The target was a cupin type-2 domain-containing protein from Symbiobacterium thermophilum: MQVQLIRSPKPTADGVSVEMIHSCQDMRVLLIQLSPGGEVPLATSSSSVSLQVVSGRCELVAGCEWVAAAAGTIWFYPPGEPFGVRATGEPATVLATYAPRP

The starting binder was a nanobody, numbered here sequentially along its chain: DVQLVESGGGLVQAGGSLRLSCAASGFTFGDGTMYWGRQAPGKGREWVSGITDIGGPAAYASSVKGRFTISRDNAKNTLYLQMNNLKPEDTALYYCVKVDQTFDEEEGTISYKYYWGQGTQVTVSS

Co-folded model of the target and the binder:
Amino acid sequence: MQVQLIRSPKPTADGVSVEMIHSCQDMRVLLIQLSPGGEVPLATSSSSVSLQVVSGRCELVAGCEWVAAAAGTIWFYPPGEPFGVRATGEPATVLATYAPRP
Amino acid sequence: DVQLVESGGGLVQAGGSLRLSCAASGFTFGDGTMYWGRQAPGKGREWVSGITDIGGPAAYASSVKGRFTISRDNAKNTLYLQMNNLKPEDTALYYCVKVDQTFDEEEGTISYKYYWGQGTQVTVSS
Repeated sequence: MQVQLIRSPKPTADGVSVEMIHSCQDMRVLLIQLSPGGEVPLATSSSSVSLQVVSGRCELVAGCEWVAAAAGTIWFYPPGEPFGVRATGEPATVLATYAPRP
Repeated sequence: DVQLVESGGGLVQAGGSLRLSCAASGFTFGDGTMYWGRQAPGKGREWVSGITDIGGPAAYASSVKGRFTISRDNAKNTLYLQMNNLKPEDTALYYCVKVDQTFDEEEGTISYKYYWGQGTQVTVSS
């Protein structure tokens, strides 16, 4: 059993920080920190993916469109469905979980 | 070196169509996500549309969904943007964009590097 404290690290010069906070055969967890204008590019996965908006506001992909998402929401993507994260007007923290590890 | 050369811009009347092309070289074209971005006069850059390496899944800004279609031809190393029902608000410099991902094992972090073309101007008159 492991415990991770989610802190607000500084995003890099590109406005995004993506840290692998857990990875094993059965899952991978990424901590995504975004400044305004930062993004995680559009991608697909062979794994199921969840994106949890922990704080702030961002845009996530739904129905082939970036749409607004707020803290307190969690979004689920089956394998092959496109996902991405971008911050527009304010910073955001997003937790991405892959099952199994991609 | 990565090179991205856009073409196909021009002057068009509102309601018209244009097809932009981006000739890519200096990398394996089938790898990674590509985008069209744009910058209107006096405004910041915005993402217009993105497409993944497998060619099927794409995403669009809400302002262009239903009017624009992104596609790629991996045999020709070319990215396309079909723009229909153009509006004066679509006037902008349009950029082809390539995104690379790297993993830093020491830091446990993932980084993205963006390569931008020179852009092609689209001007939509009313």

The site included target strand residues such as Val18, Met20, Glu39 and Trp66, and a loop running from Pro41 to Thr44. The nanobody met it with all three CDR loops and part of its framework. All structures and binding effects described here were predicted by computation, and none was measured. Each mutant was made from the best design so far, called the baseline.

With asparagine in place of Tyr35 and glutamate in place of Ala59, the binder's predicted affinity fell sharply. Tyr35, in CDR1, had rested against target Pro41 and Trp66 and hydrogen-bonded to the Leu42 backbone. Ala59, in CDR2, had touched target Leu42, Val61 and Trp66. The mutant could not be placed reliably on the target. Either losing the ring or putting a charge in a nonpolar patch could have been responsible.

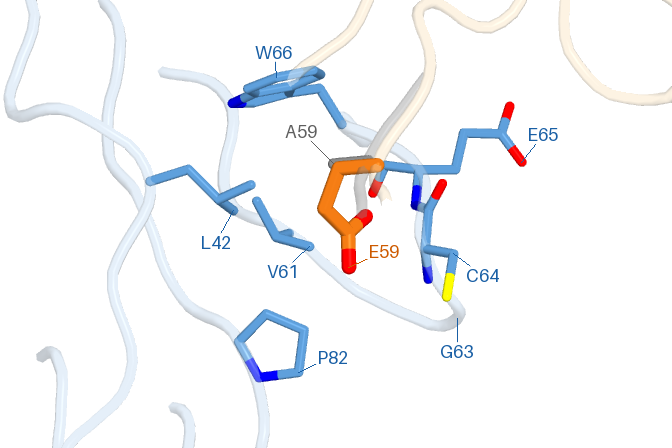
Glutamate in place of Ala59, overlaid on the earlier pose near target Leu42, Val61 and Trp66, with the old side chain gray, the new one orange and target residues blue. In every panel, a dashed line is a polar contact in that particular model; only those that persist from model to model count as bonds in the text.

Carrying aspartate in place of Gly108, the binder was impaired in modelled binding. This CDR3 glycine had formed a backbone-to-backbone hydrogen bond with target Met20, and the aspartate's contacts were uncertain. A carboxylate may have been unwelcome beside that pairing.

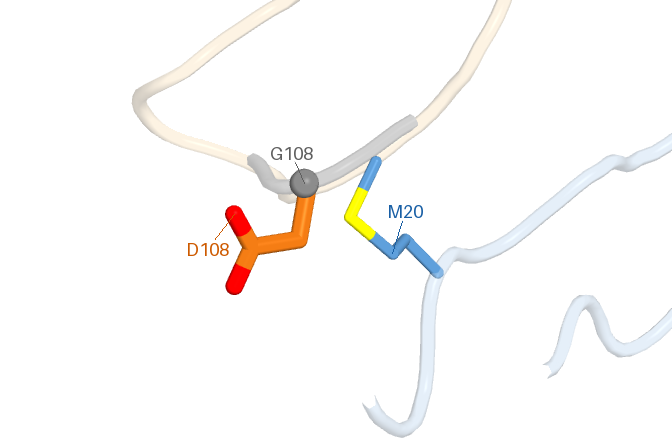
Aspartate in place of Gly108, beside target Met20.

The binder with lysine in place of Pro57 was predicted to outbind the baseline, and the swap was kept. Like the proline, this CDR2 lysine lay against target Thr44 and Pro82, while binder Ala59 gained contact with target Cys64. Lysine's long hydrocarbon stem can supply packing, and removing the rigid proline may have let the loop settle closer.

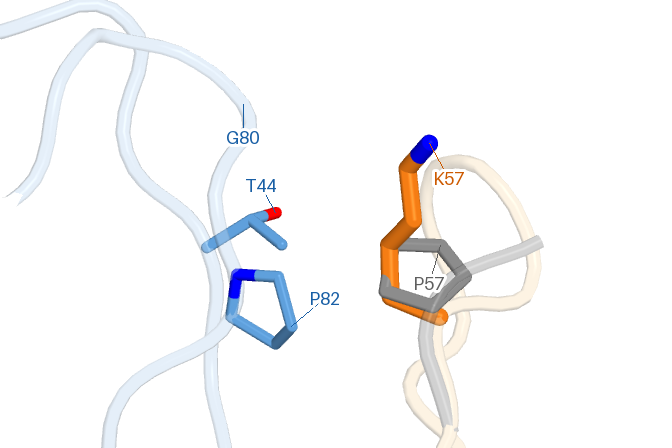
Lysine in place of Pro57, with target Thr44, Gly80 and Pro82.

For valine in place of Tyr35, the likely outcome was much looser binding than the new baseline's. No dependable complex emerged. Valine is nonpolar but short and has no hydroxyl, so it presumably could neither span target Pro41 and Trp66 nor replace the hydrogen bond to Leu42.

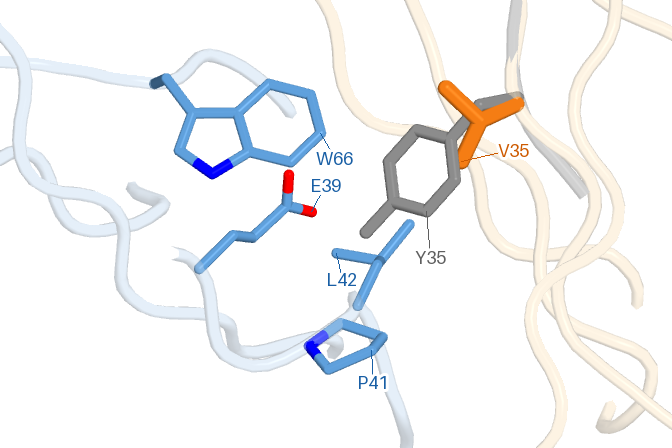
Valine in place of Tyr35, overlaid on the earlier pose with target Glu39, Pro41, Leu42 and Trp66.

Per the model, leucine in place of Tyr35 together with serine in place of Thr109 greatly lowered affinity. The mutant's placement was unresolved. Thr109, in CDR3, had only grazed target Val18, so the loss of tyrosine's ring and hydroxyl was the likelier cause, although the swaps were not tested apart.

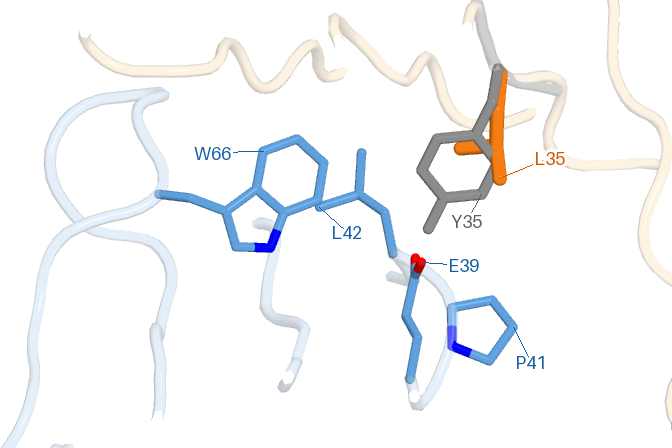
Leucine in place of Tyr35, overlaid on the earlier pose near target Pro41, Leu42 and Trp66.

As for tryptophan in place of Tyr35, the binder was expected to hold the target far more loosely. Again there was no trustworthy pose, so an aromatic ring alone was apparently not enough. Taken together, the swaps here suggested that the space by target Pro41 and Leu42 suited tyrosine's particular size and hydroxyl.

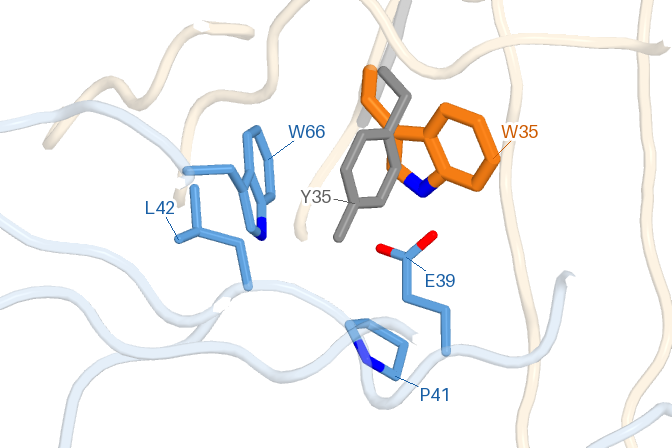
Tryptophan in place of Tyr35, overlaid on the earlier pose near target Pro41, Leu42 and Trp66.

With arginine in place of Ile51, computed affinity dropped steeply. This CDR2 isoleucine had only brushed target Leu42, too little to explain the loss, and the arginine's contacts could not be assigned. A long, charged side chain may have disturbed the nanobody's own packing.

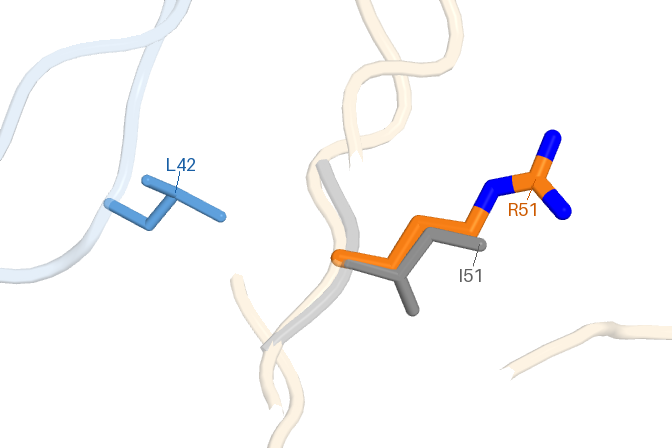
Arginine in place of Ile51, overlaid on the earlier pose beside target Leu42.

Carrying glutamate in place of Gln101 and serine in place of Lys113, the binder was severely impaired in predicted binding. Neither CDR3 residue had touched the target consistently, and the mutant had no clear pose, so contacts offered no explanation. Both swaps made the loop more negative, which might have altered its shape.

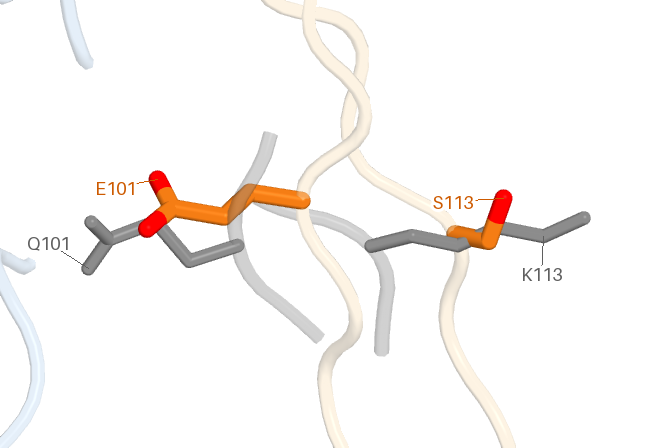
Glutamate in place of Gln101 and serine in place of Lys113, overlaid on the earlier pose.

The binder with serine in place of Thr52 fell far short of the baseline in modelled binding. In CDR2, Thr52 had nestled against target Leu42 and Ala43. Serine keeps the hydroxyl but lacks the methyl group, which pointed to a packing role for that methyl, though no reliable complex was available to confirm it.

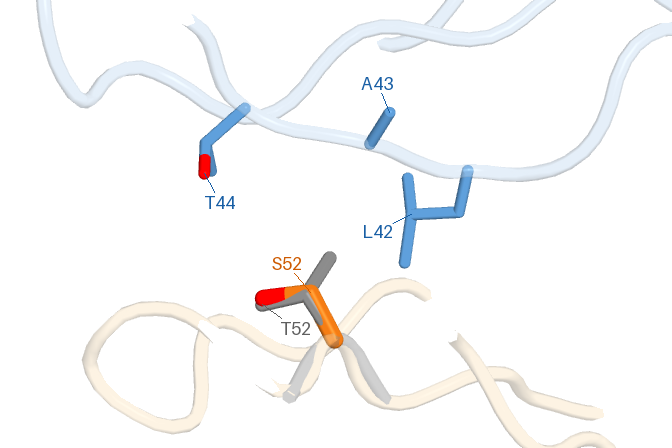
Serine in place of Thr52, overlaid on the earlier pose with target Leu42, Ala43 and Thr44.

For aspartate in place of Tyr112, the prediction was a much looser binder. This CDR3 tyrosine had covered target Val16, Val40 and Pro41, while the mutant's position was uncertain. A short, charged side chain was probably a poor substitute for a broad ring on that nonpolar surface.

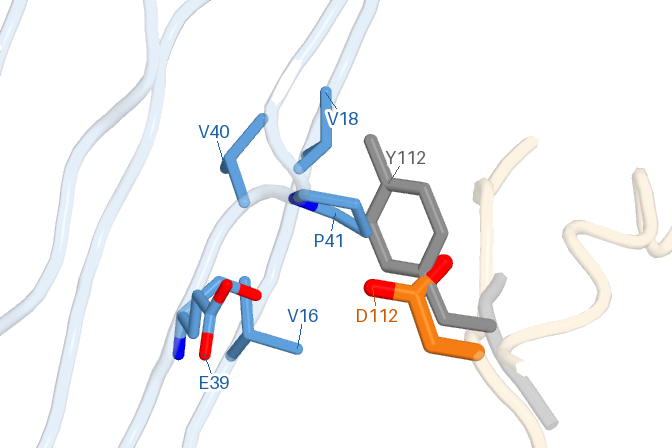
Aspartate in place of Tyr112, overlaid on the earlier pose near target Val16, Val40 and Pro41.

According to the model, isoleucine in place of Val99 cut affinity heavily. Val99, in CDR3, had pressed on target Pro41, as had binder Tyr35 and Tyr112. The mutant found no convincing fit, perhaps because this cluster had no room for an extra carbon.

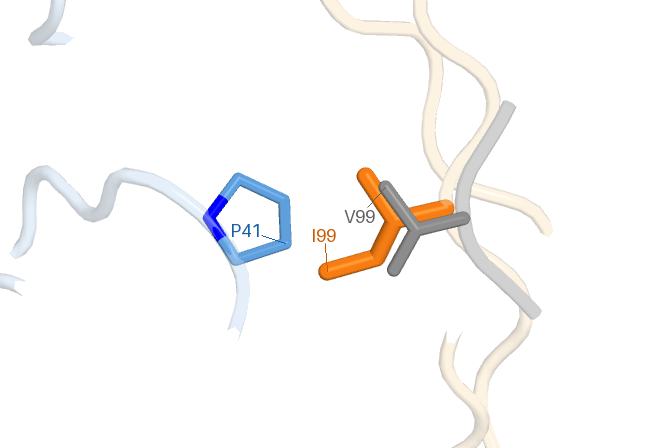
Isoleucine in place of Val99, beside target Pro41.

In the case of asparagine in place of Asp104, the computed grip on the target was far weaker. Asp104, in CDR3, had made no lasting contact with the target, and the mutant could not be positioned with confidence. The contacts left this result unexplained.

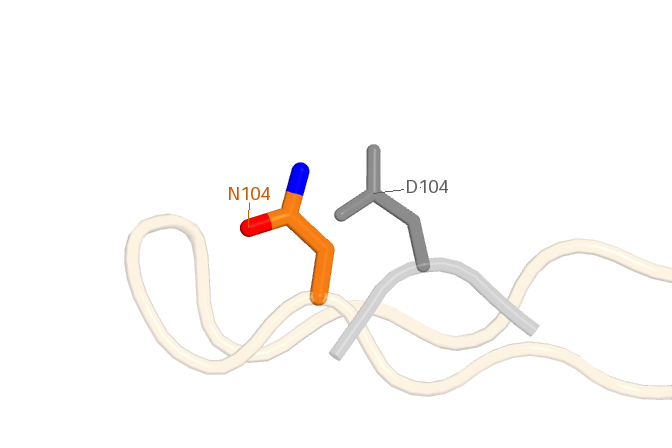
Asparagine in place of Asp104, with no target residue near enough to draw.

With tyrosine in place of Thr33, expected affinity decreased greatly. This CDR1 threonine had both touched target Leu42 and hydrogen-bonded to its backbone. No firm pose remained after the swap. Tyrosine carries its hydroxyl much farther out, so it probably missed that bond and crowded the target loop.

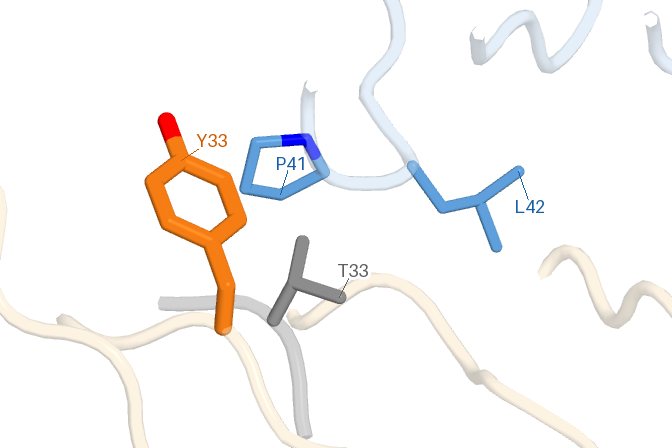
Tyrosine in place of Thr33, overlaid on the earlier pose with target Pro41 and Leu42.

Carrying valine in place of Ile110, the binder was predicted to bind much less well than the baseline. Ile110, in CDR3, had paired its backbone with that of target Val18 and packed against the same residue. The mutant's contacts were unresolved, but valine offers the same backbone groups, so its shorter reach was the more plausible cause.

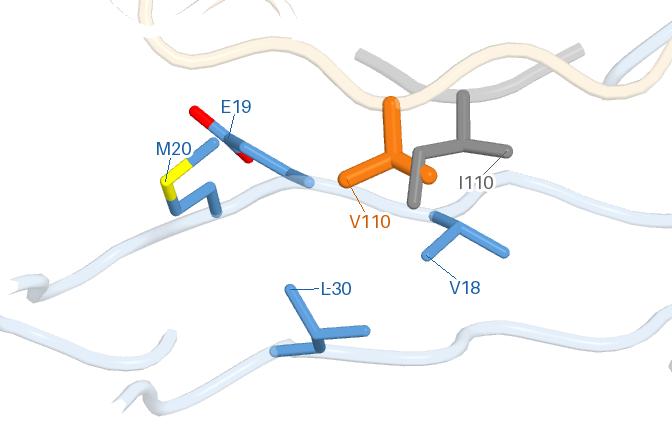
Valine in place of Ile110, with target Val18, Glu19, Met20 and Leu30.

The binder with glutamate in place of Phe103 and asparagine in place of Gly108 outbound the baseline in the model, and both CDR3 swaps were carried forward. Phe103 had leaned on target Met20, whereas Glu103 formed a salt bridge with target Arg28. Asn108 preserved the backbone hydrogen bond to target Met20. Elsewhere, binder Thr52 gained contact with target Thr44 and binder Ile110 with target Met20, while binder Tyr60 lost its backbone bond to target Trp66.

The salt bridge was an attractive explanation, but neither swap was tested alone. Position 108 evidently could accept a side chain in this setting, hinting that aspartate's earlier difficulty lay more in charge than in size.

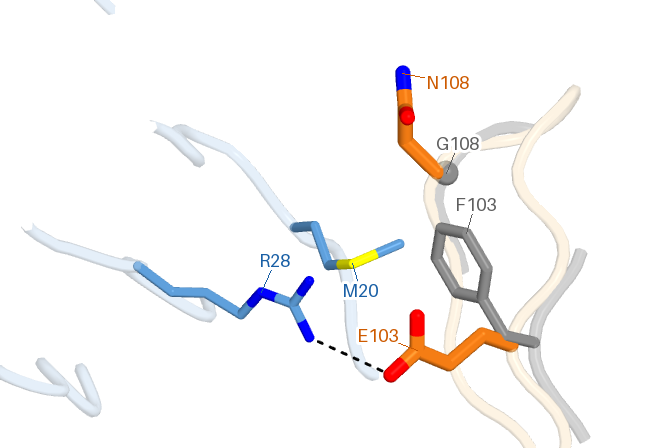
Glutamate in place of Phe103 and asparagine in place of Gly108, with target Met20 and Arg28.

For valine in place of Ala59, the predicted outcome was tighter binding, and the swap was retained. In the baseline, Ala59 had touched target Leu42, Cys64 and Trp66. Valine kept these and also reached target Val61, Glu65 and Pro82, while the binder's framework Lys65 gained contact with target Cys64. The branched, nonpolar side chain seemed to fill space that alanine had left open. That reading also fitted the poor showing of glutamate here, although that mutant had lost Tyr35 as well.

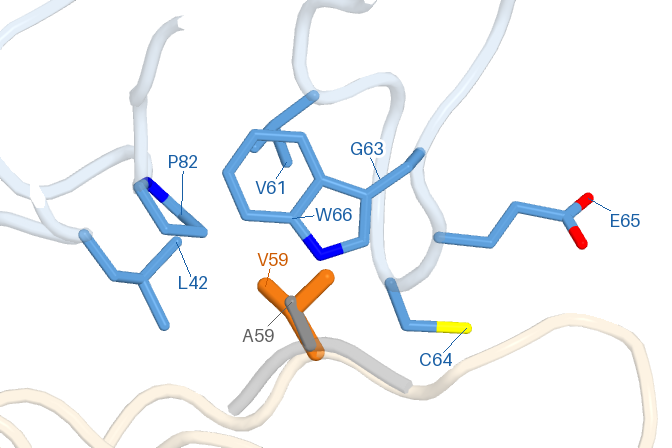
Valine in place of Ala59, among target Leu42, Val61, Cys64, Glu65, Trp66 and Pro82.

The best design overall combined Lys57, Val59, Glu103 and Asn108, and was predicted to bind far better than the starting nanobody, with a confidently modelled interface: DVQLVESGGGLVQAGGSLRLSCAASGFTFGDGTMYWGRQAPGKGREWVSGITDIGGKAVYASSVKGRFTISRDNAKNTLYLQMNNLKPEDTALYYCVKVDQTEDEEENTISYKYYWGQGTQVTVSS

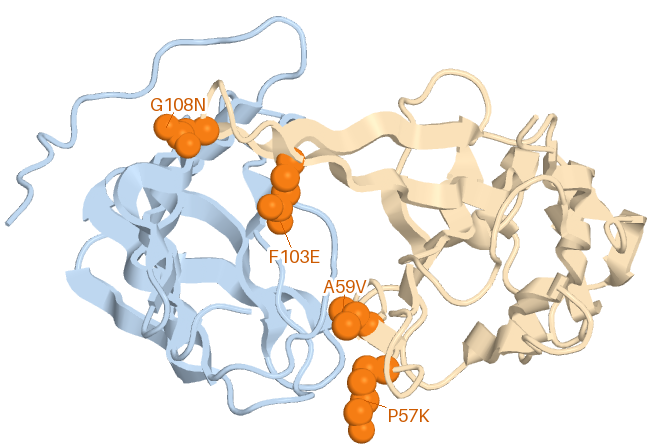
The whole final complex, with the target pale blue, the binder pale orange and the side chains that differ from the start as orange spheres.

The predictions favored a binder that fitted closely around target Pro41 and Leu42. That meant threonine at binder position 33 and tyrosine at 35 to hydrogen-bond to the target backbone, compact branched residues in Thr52 and Val99, and a broad ring in Tyr112. In CDR2, they preferred lysine to proline at 57 and valine to alanine at 59. Along target Val18 and Met20, they favored backbone pairing through binder positions 108 and 110, a full isoleucine at 110, and the combination of neutral Asn108 with a Glu103 facing target Arg28. The final interface also kept contacts that no swap tested, including hydrogen bonds from binder Trp47 and Tyr114 to target Glu39, a backbone bond from binder Tyr60 to target Cys64, and a salt bridge from binder Lys65 to target Glu65.

The predictions argued against replacing binder Tyr35, adding bulk at 33 or 99, trimming 52 or 110, and placing aspartate at 108 or 112. They also disfavored the swaps tried at Ile51, at Asp104 and at Gln101 with Lys113, so having little contact with the target did not make a residue safe to change.